Mutating a nanobody against a bacterial nucleotidyltransferase domain protein

The target is a bacterial polymerase beta nucleotidyltransferase domain-containing protein.

Target sequence: MNTLSASKREKITTILTKVLNSEEGVTFAYLYGSFVTDNFFRDIDIFIYTSEDKDFFVYPVNVKEKLFDAVAKSGIDTFVVDSFDVRIINDDPYDIMIDILREGRLIVDKEPDIRKDYIERISDEYRVNYFILDEAYGEDR

Starting nanobody, numbered sequentially along its chain: EVQLVESGGGLVQAGESLRLSCAASGSLASNAVIGWYRQPPGKQREGVAAISLRSVTDYAESVKGRFAISKANAKNTVYLQMNSLRPEDTAVYYCKVVQNGRTYWGQGTQVTVSS

Structure prediction before any mutation:
């Protein structure tokens, strides 16, 4: 569990944003999870929509290393490489992504039209399936 | 240019272990990532585990806790330790290197897990 001041978290966020903006393979990116919302956190969760020419399994490893290096070079020593949890979201299902899109912090937005289309797709999938799930669980509507 | 040779595949029973080796010859760039991929019968090739030269790792969810990737720096050799094997782990396992925007594949090694 990590606890860092709001000031230090903003410094880290600025560093992450700078690195991710310089990555040609990053089209847009969100921060999500306890780093963003809570006083205590374990990992920094980064969600990336990547260009089509990137290997979704290998590219996160390269990105983790760059993020770690940049934060360490700034003098912040509280992390290891695995503290940065990088995930490619291009093909992730709506049930994972809806909370990230609603509650996450957008930090990179190089192609706003691509991101808009992504959000619309996820939102449409959620609406179709939310009605079905709500019926199955018998919750108040 | 990089050449990759896999070894260590075979036939085992469910619950047993195997260790695959991937020997890389040639120069590995500082940004190289070495990975294991597998192609189950009748399915597309999928990622299993990856490791950078700095020992940063990643795993497919289906193998976390059962498989471990490691490397021997002196030999440019990457290992995949596969524990608690299941029939669904049956596949041709391929070694892959990605560096400087280029991809190199090995020829593959068969792993068959019988129930």
């Amino acid at each position: 569990m990590n606890t860092l001041s709001a000031s230090k978290r903003e410094k880290i966020t600025t560093i992450l944003t700078k690195v991710l903006n310089s990555e040609e393979g990053v089209t847009f990116a969100y921060l999500y999870g306890s780093f963003v919302t809570d006083n205590f956190f374990r990992d920094i969760d980064i969600f990336i929509y990547t260009s089509e020419d990137k290997d979704f399994f290998v590219y996160p490893v390269n990105v983790k290393e760059k993020l770690f290096d940049a934060v360490a070079k700034s003098g912040i020593d509280t992390f290891v490489v695995d503290s940065f949890d990088v995930r490619i979201i291009n093909d992730d299902p709506y049930d994972i992504m809806i909370d990230i899109l609603r509650e996450g912090r957008l930090i990179v937005d190089k192609e706003p039209d691509i991101r808009k289309d992504y959000i619309e797709r996820i939102s449409d999938e959620y609406r179709v399936n939310y009605f079905i799930l709500d019926e199955a669980y018998g919750e108040d509507r | 240019e990089v050449q990759l040779v896999e070894s260590g595949g075979g036939l085992v029973q469910a619950g047993e272990s195997l260790r695959l080796s991937c020997a890389a010859s040639g120069s590995l760039a500082s940004n190289a990532v070495i990975g294991w991929y597998r192609q189950p019968p009748g399915k597309q090739r999928e990622g299993v585990a990856a490791i950078s030269l700095r020992s940063v790792t990643d795993y497919a969810e289906s193998v976390k806790g059962r498989f471990a990737i490691s490397k021997a720096n002196a030999k440019n050799t990457v290992y995949l330790q596969m524990n608690s094997l299941r029939p669904e782990d049956t596949a041709v396992y391929y070694c892959k290197v990605v560096q400087n925007g280029r991809t190199y594949w090995g020829q593959g090694t068969q792993v068959t897990v019988s129930s």

All structures and effects on binding described here are computed predictions, not measurements.

The first step makes S52K in the nanobody's CDR2 loop, and predicted binding is greatly reduced. In the starting design, Ser52 forms a hydrogen bond with Glu65 on a target helix. Lysine might seem a natural partner for glutamate, yet the model can no longer place the nanobody reliably, perhaps because the site has room only for a short side chain. The starting design remains the running best.

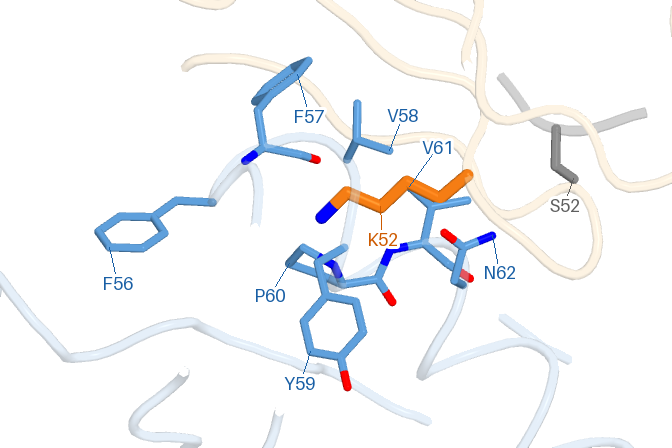
S52K is laid onto the earlier design's pose, with the old side chain in gray, the new one in orange and target residues Phe56 through Asn62 in blue. The close-ups each come from a single predicted structure, whose polar contacts are dashed; the description keeps to bonds found in a majority of the models.

V33A, in CDR1, is strongly disfavored by the calculation. The nanobody's Val33 rests against the target's Val58 and Val61, and with alanine no dependable arrangement of the complex emerges. Removing two methyl groups probably leaves a gap against this nonpolar patch, so valine stays.

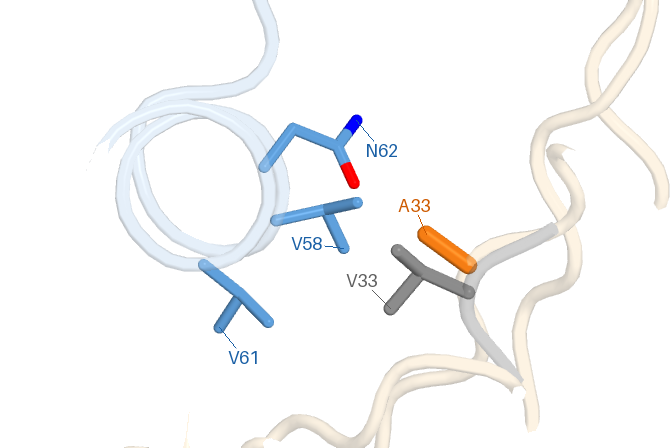
V33A is shown with target residues Val58, Val61 and Asn62.

With N31D+T103G, predicted binding is greatly improved. In CDR1, Asn31 only grazes the target's Asn62, whereas Asp31 makes a backbone hydrogen bond to it. Position 103, in CDR3, has no lasting contact with the target as either threonine or glycine. The new bond may help, and glycine may change how CDR3 settles, but neither mutation is tested alone, so neither can take the credit. Both enter the running best.

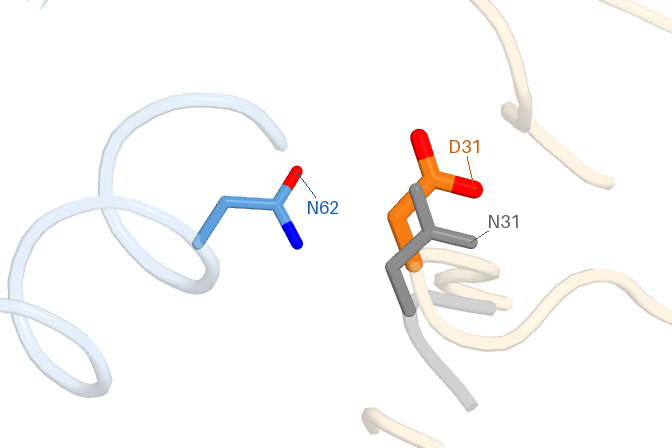
N31D is shown beside the target's Asn62.

V98R, in CDR3, makes the nanobody much less likely to bind, by the model. Val98 lies against the target's Asp55 and Val58. Arginine forms salt bridges with target Glu52 and Asp55 and touches Val58 and Tyr59, while the nanobody's Val33 and Tyr37 also gain contacts. Over in CDR2, however, Val56 loses touch with target Lys64 and Glu65, and Thr57 loses its backbone hydrogen bond to that lysine. The bulky arginine may tilt the nanobody, costing more than its salt bridges return. Val98 is kept.

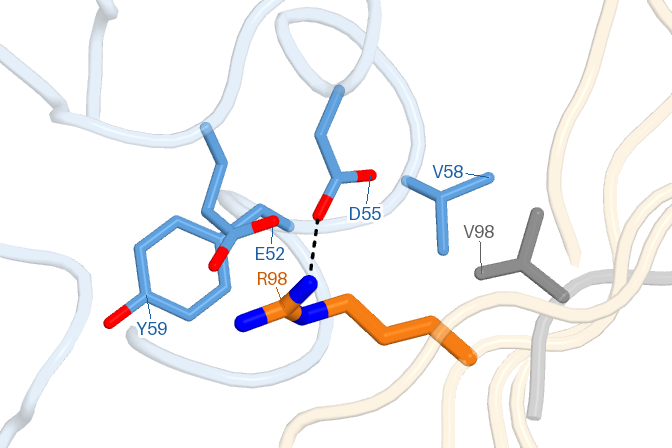
V98R is shown with target residues Glu52, Asp55, Val58 and Tyr59.

The next step, V33H, sharply reduces predicted binding. Where valine fits against the target's Val58 and Val61, histidine leaves the model without a trustworthy placement for the nanobody. Its ring is plausibly too large and too polar for the spot, and the mutation is dropped.

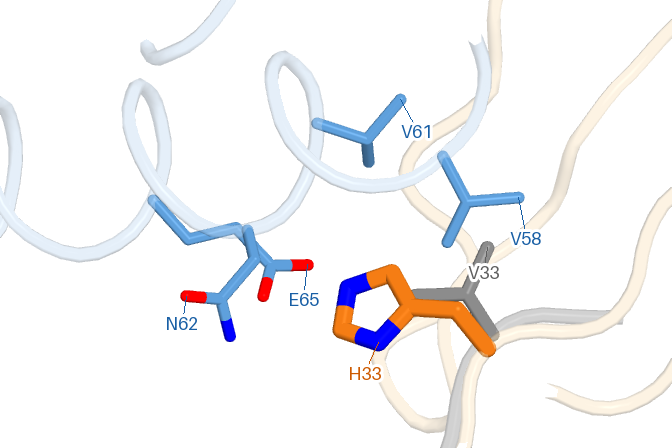
V33H is shown with target residues Val58, Val61, Asn62 and Glu65.

V33S, at the same position, is heavily disfavored by the calculation. Serine trades the contacts with the two target valines for a hydrogen bond to Asn62. Meanwhile the nanobody's Asp31 loses its own bond to that asparagine, although Arg54 gains contact with target Glu65. Alanine, histidine and serine all fare badly here, which suggests that both the size and the nonpolar character of valine matter. The running best keeps Val33.

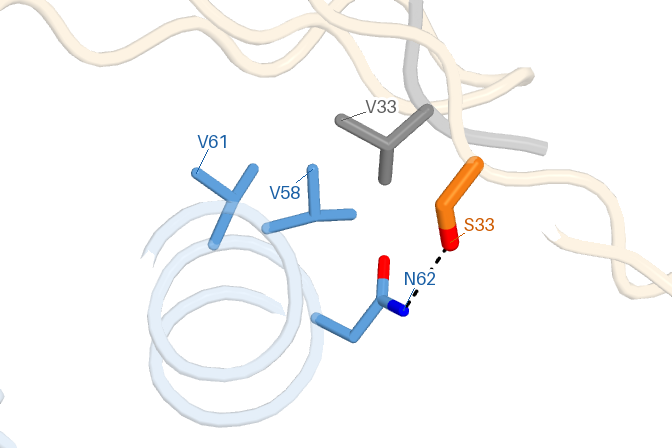
V33S is shown near target residues Val58, Val61 and Asn62.

For D31T+V56I, predicted binding is reduced. The nanobody's Thr31 preserves the backbone hydrogen bond to target Asn62. In CDR2, Ile56 meets the same target residues as valine does: Val61, Lys64, Glu65 and Val81. The contacts do not explain the decline or show which mutation causes it, and neither is carried forward.

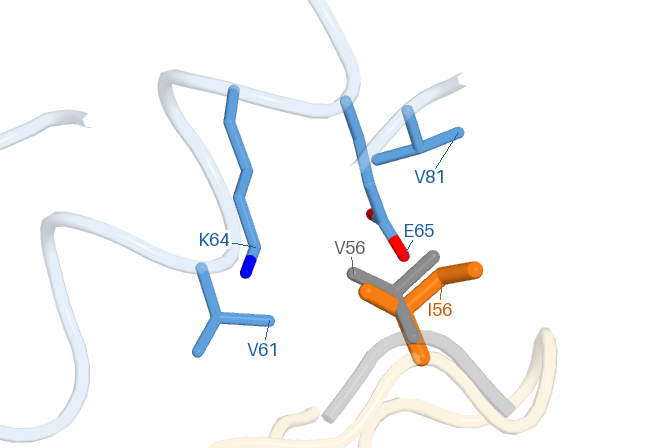
V56I is shown with target residues Val61, Lys64, Glu65 and Val81.

D31N+V56L leaves the nanobody less likely to bind, by the model. The restored Asn31 keeps the backbone bond to target Asn62, so that bond does not require aspartate. Leu56 retains valine's partners, but its neighbor Thr57 loses the backbone hydrogen bond to target Lys64. A larger side chain at 56 may nudge the loop out of place, though both this step and the previous one also alter position 31. Asp31 and Val56 remain.

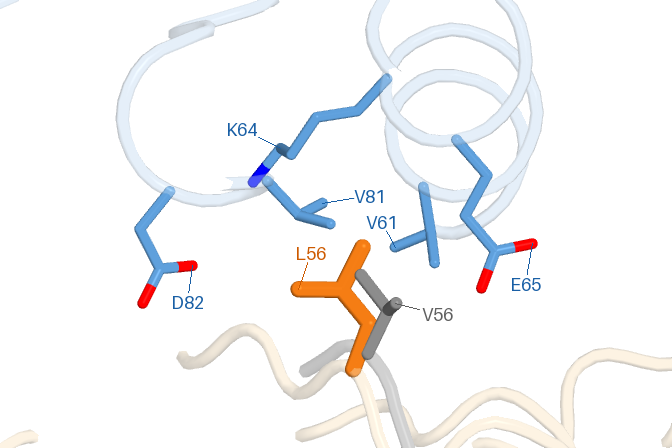
V56L is shown with target residues Val61, Lys64, Glu65, Val81 and Asp82.

D58T, in CDR2, improves predicted binding. The nanobody's Asp58 only brushes the target's Phe57, Pro60, Val61 and Lys64, whereas threonine settles against Phe57 and Val61. An uncharged side chain with a methyl group probably suits this nonpolar surface better than a carboxylate, which is costly to strip of water. Elsewhere, the nanobody's Arg54 gains contact with target Glu65, and Thr57 gives up its backbone bond to target Lys64, so that bond appears dispensable. D58T joins the running best.

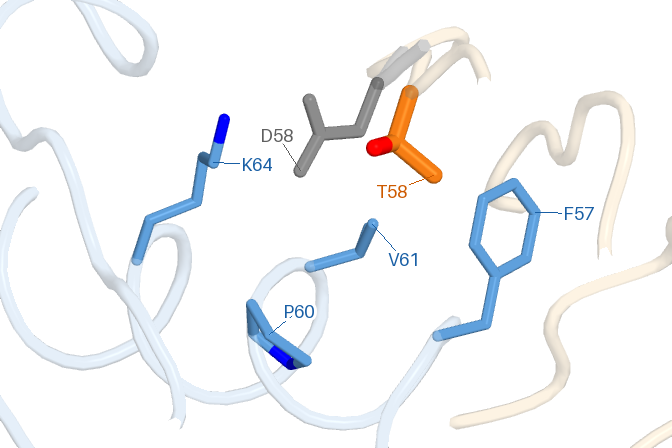
D58T is shown with target residues Phe57, Pro60, Val61 and Lys64.

S52K, now made on the updated running best, is again strongly disfavored by the calculation. This time the complex can be modelled, and serine's hydrogen bond to target Glu65 gives way to a salt bridge with it and a hydrogen bond to Asn62. However, the nanobody's Asp31, Arg54 and Val98 lose their contacts with target Asn62, Glu65 and Asp55, respectively. Making room for lysine seems to disturb the wider interface despite the attractive charge pair. Ser52 stays.

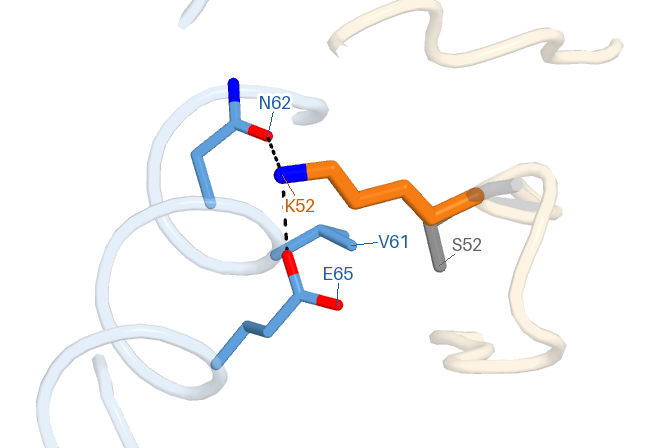
S52K is shown with target residues Val61, Asn62 and Glu65.

With R54K+V56P, both in CDR2, predicted binding is greatly reduced. Lys54 still touches the target's Glu65 but lacks arginine's salt bridge to Asp69. Pro56 keeps contact with target Glu65 and Val81 while losing Val61 and Lys64, and the return of Thr57's backbone bond does not compensate. Lysine has a shorter reach than arginine and proline constrains the backbone, so either could be responsible. The pair is discarded.

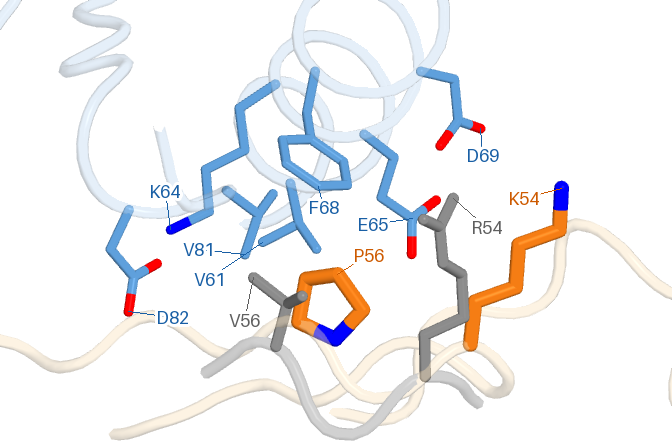
R54K+V56P is shown with target residues including Val61, Lys64, Glu65, Asp69 and Val81.

L53S+T58P is disfavored by the calculation. The nanobody's position 53 makes no sustained target contact before or after, and Pro58 meets target Phe57 and Val61 as threonine does. The losses lie elsewhere, as Val56 parts from target Glu65 and Val98 from target Asp55. A change in the shape of CDR2, from either mutation, could account for this. The running best stands.

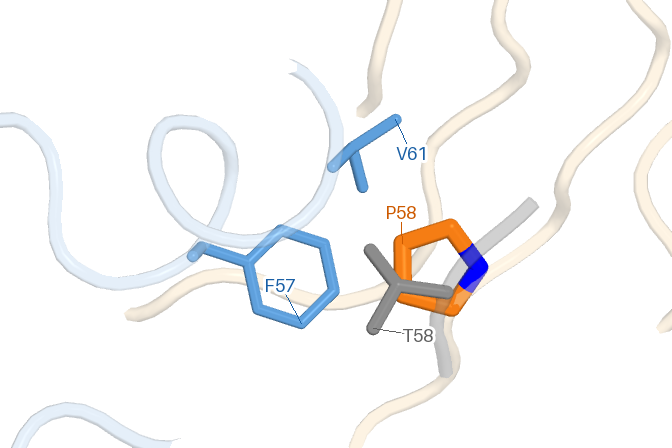
T58P is shown beside target residues Phe57 and Val61.

T58S makes the nanobody far less likely to bind, by the model. Serine keeps threonine's hydroxyl but lacks its methyl group, and it only skims the target's Phe57, Val61 and Lys64. The nanobody's Arg54 also loses contact with target Glu65. This single mutation supports the idea that threonine helps through nonpolar contact, beyond simply removing aspartate's charge. Thr58 is retained.

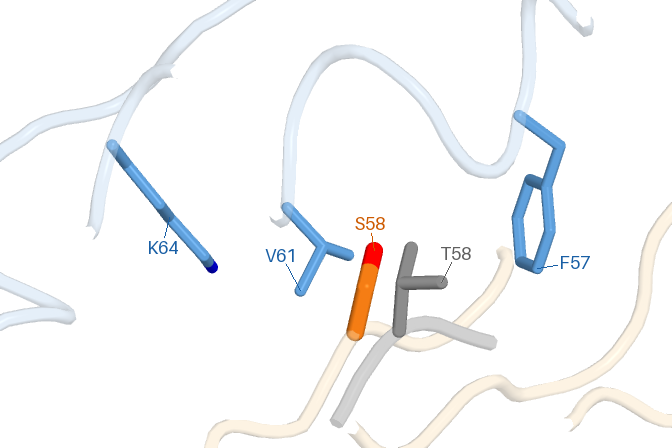
T58S is shown with target residues Phe57, Val61 and Lys64.

After S55G, in CDR2, predicted binding is essentially unchanged. Neither serine nor glycine holds a contact with the target. The neighboring Arg54 gains a salt bridge to target Glu65, but this brings no clear benefit, and the running best keeps Ser55.

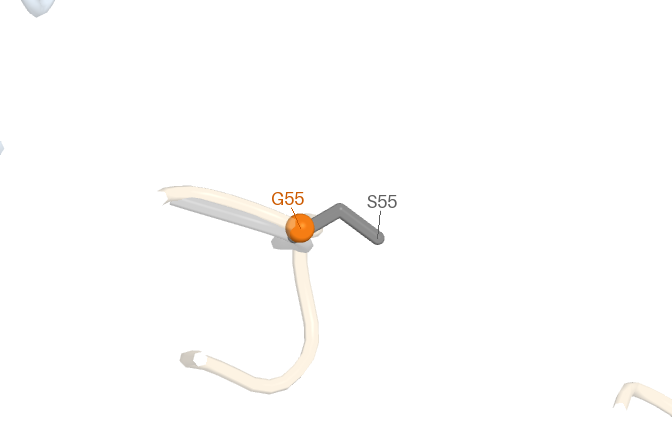
S55G is shown with no target residue close enough to be drawn.

S52R+R54I greatly reduces predicted binding. The pair removes both the serine that hydrogen bonds to target Glu65 and the arginine that pairs with target Asp69, and the model finds no convincing way to seat the nanobody. Crowding at 52 would fit the lysine results, but the lost salt bridge may matter too. Neither mutation is adopted.

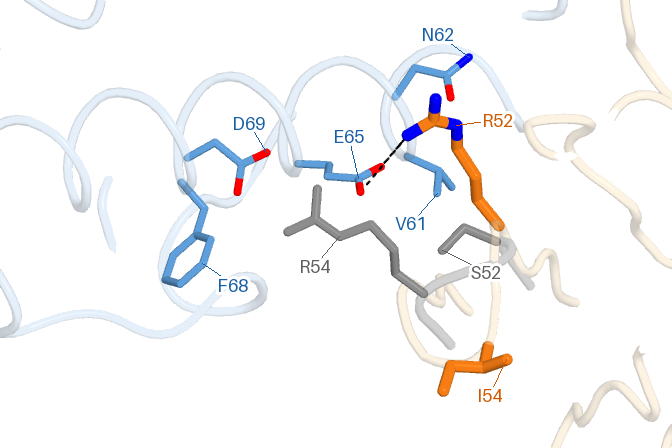
S52R+R54I is shown with target residues Val61, Asn62, Glu65, Phe68 and Asp69.

The overall best design carries N31D+D58T+T103G. Its predicted binding is greatly improved over the start, and its interface is modelled with confidence.

Final sequence: EVQLVESGGGLVQAGESLRLSCAASGSLASDAVIGWYRQPPGKQREGVAAISLRSVTTYAESVKGRFAISKANAKNTVYLQMNSLRPEDTAVYYCKVVQNGRGYWGQGTQVTVSS

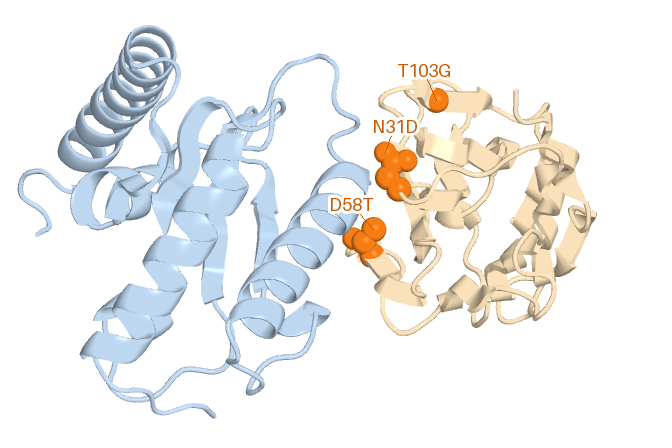
The final complex is shown with the target in pale blue, the nanobody in pale orange and the side chains that differ from the start as orange spheres.

The predictions favor a binder that covers the target's nonpolar Phe57, Val58 and Val61 with compact, closely fitting side chains. On the nanobody, that means valine at 33 and 98 and threonine at 58, alongside the untested Ala50. Valine also appears preferable at 56, although its replacements all come paired with other mutations.

Around this patch, the favored design meets the target's acidic residues with polar partners: a small Ser52 for Glu65, a long Arg54 for Asp69, and Tyr37 and Lys96, neither of them varied, for Asp55. The nanobody's Asp31, with its backbone bond to target Asn62, and Gly103 are supported as a pair.

The calculations argue against shrinking the side chain at nanobody position 33 or 58, making 33 polar, or putting long, positively charged residues at 52 or 98. Less directly, they discourage proline at 56 or 58 and replacing Arg54. Against this target, a new salt bridge is not expected to help if it comes at the expense of the existing fit.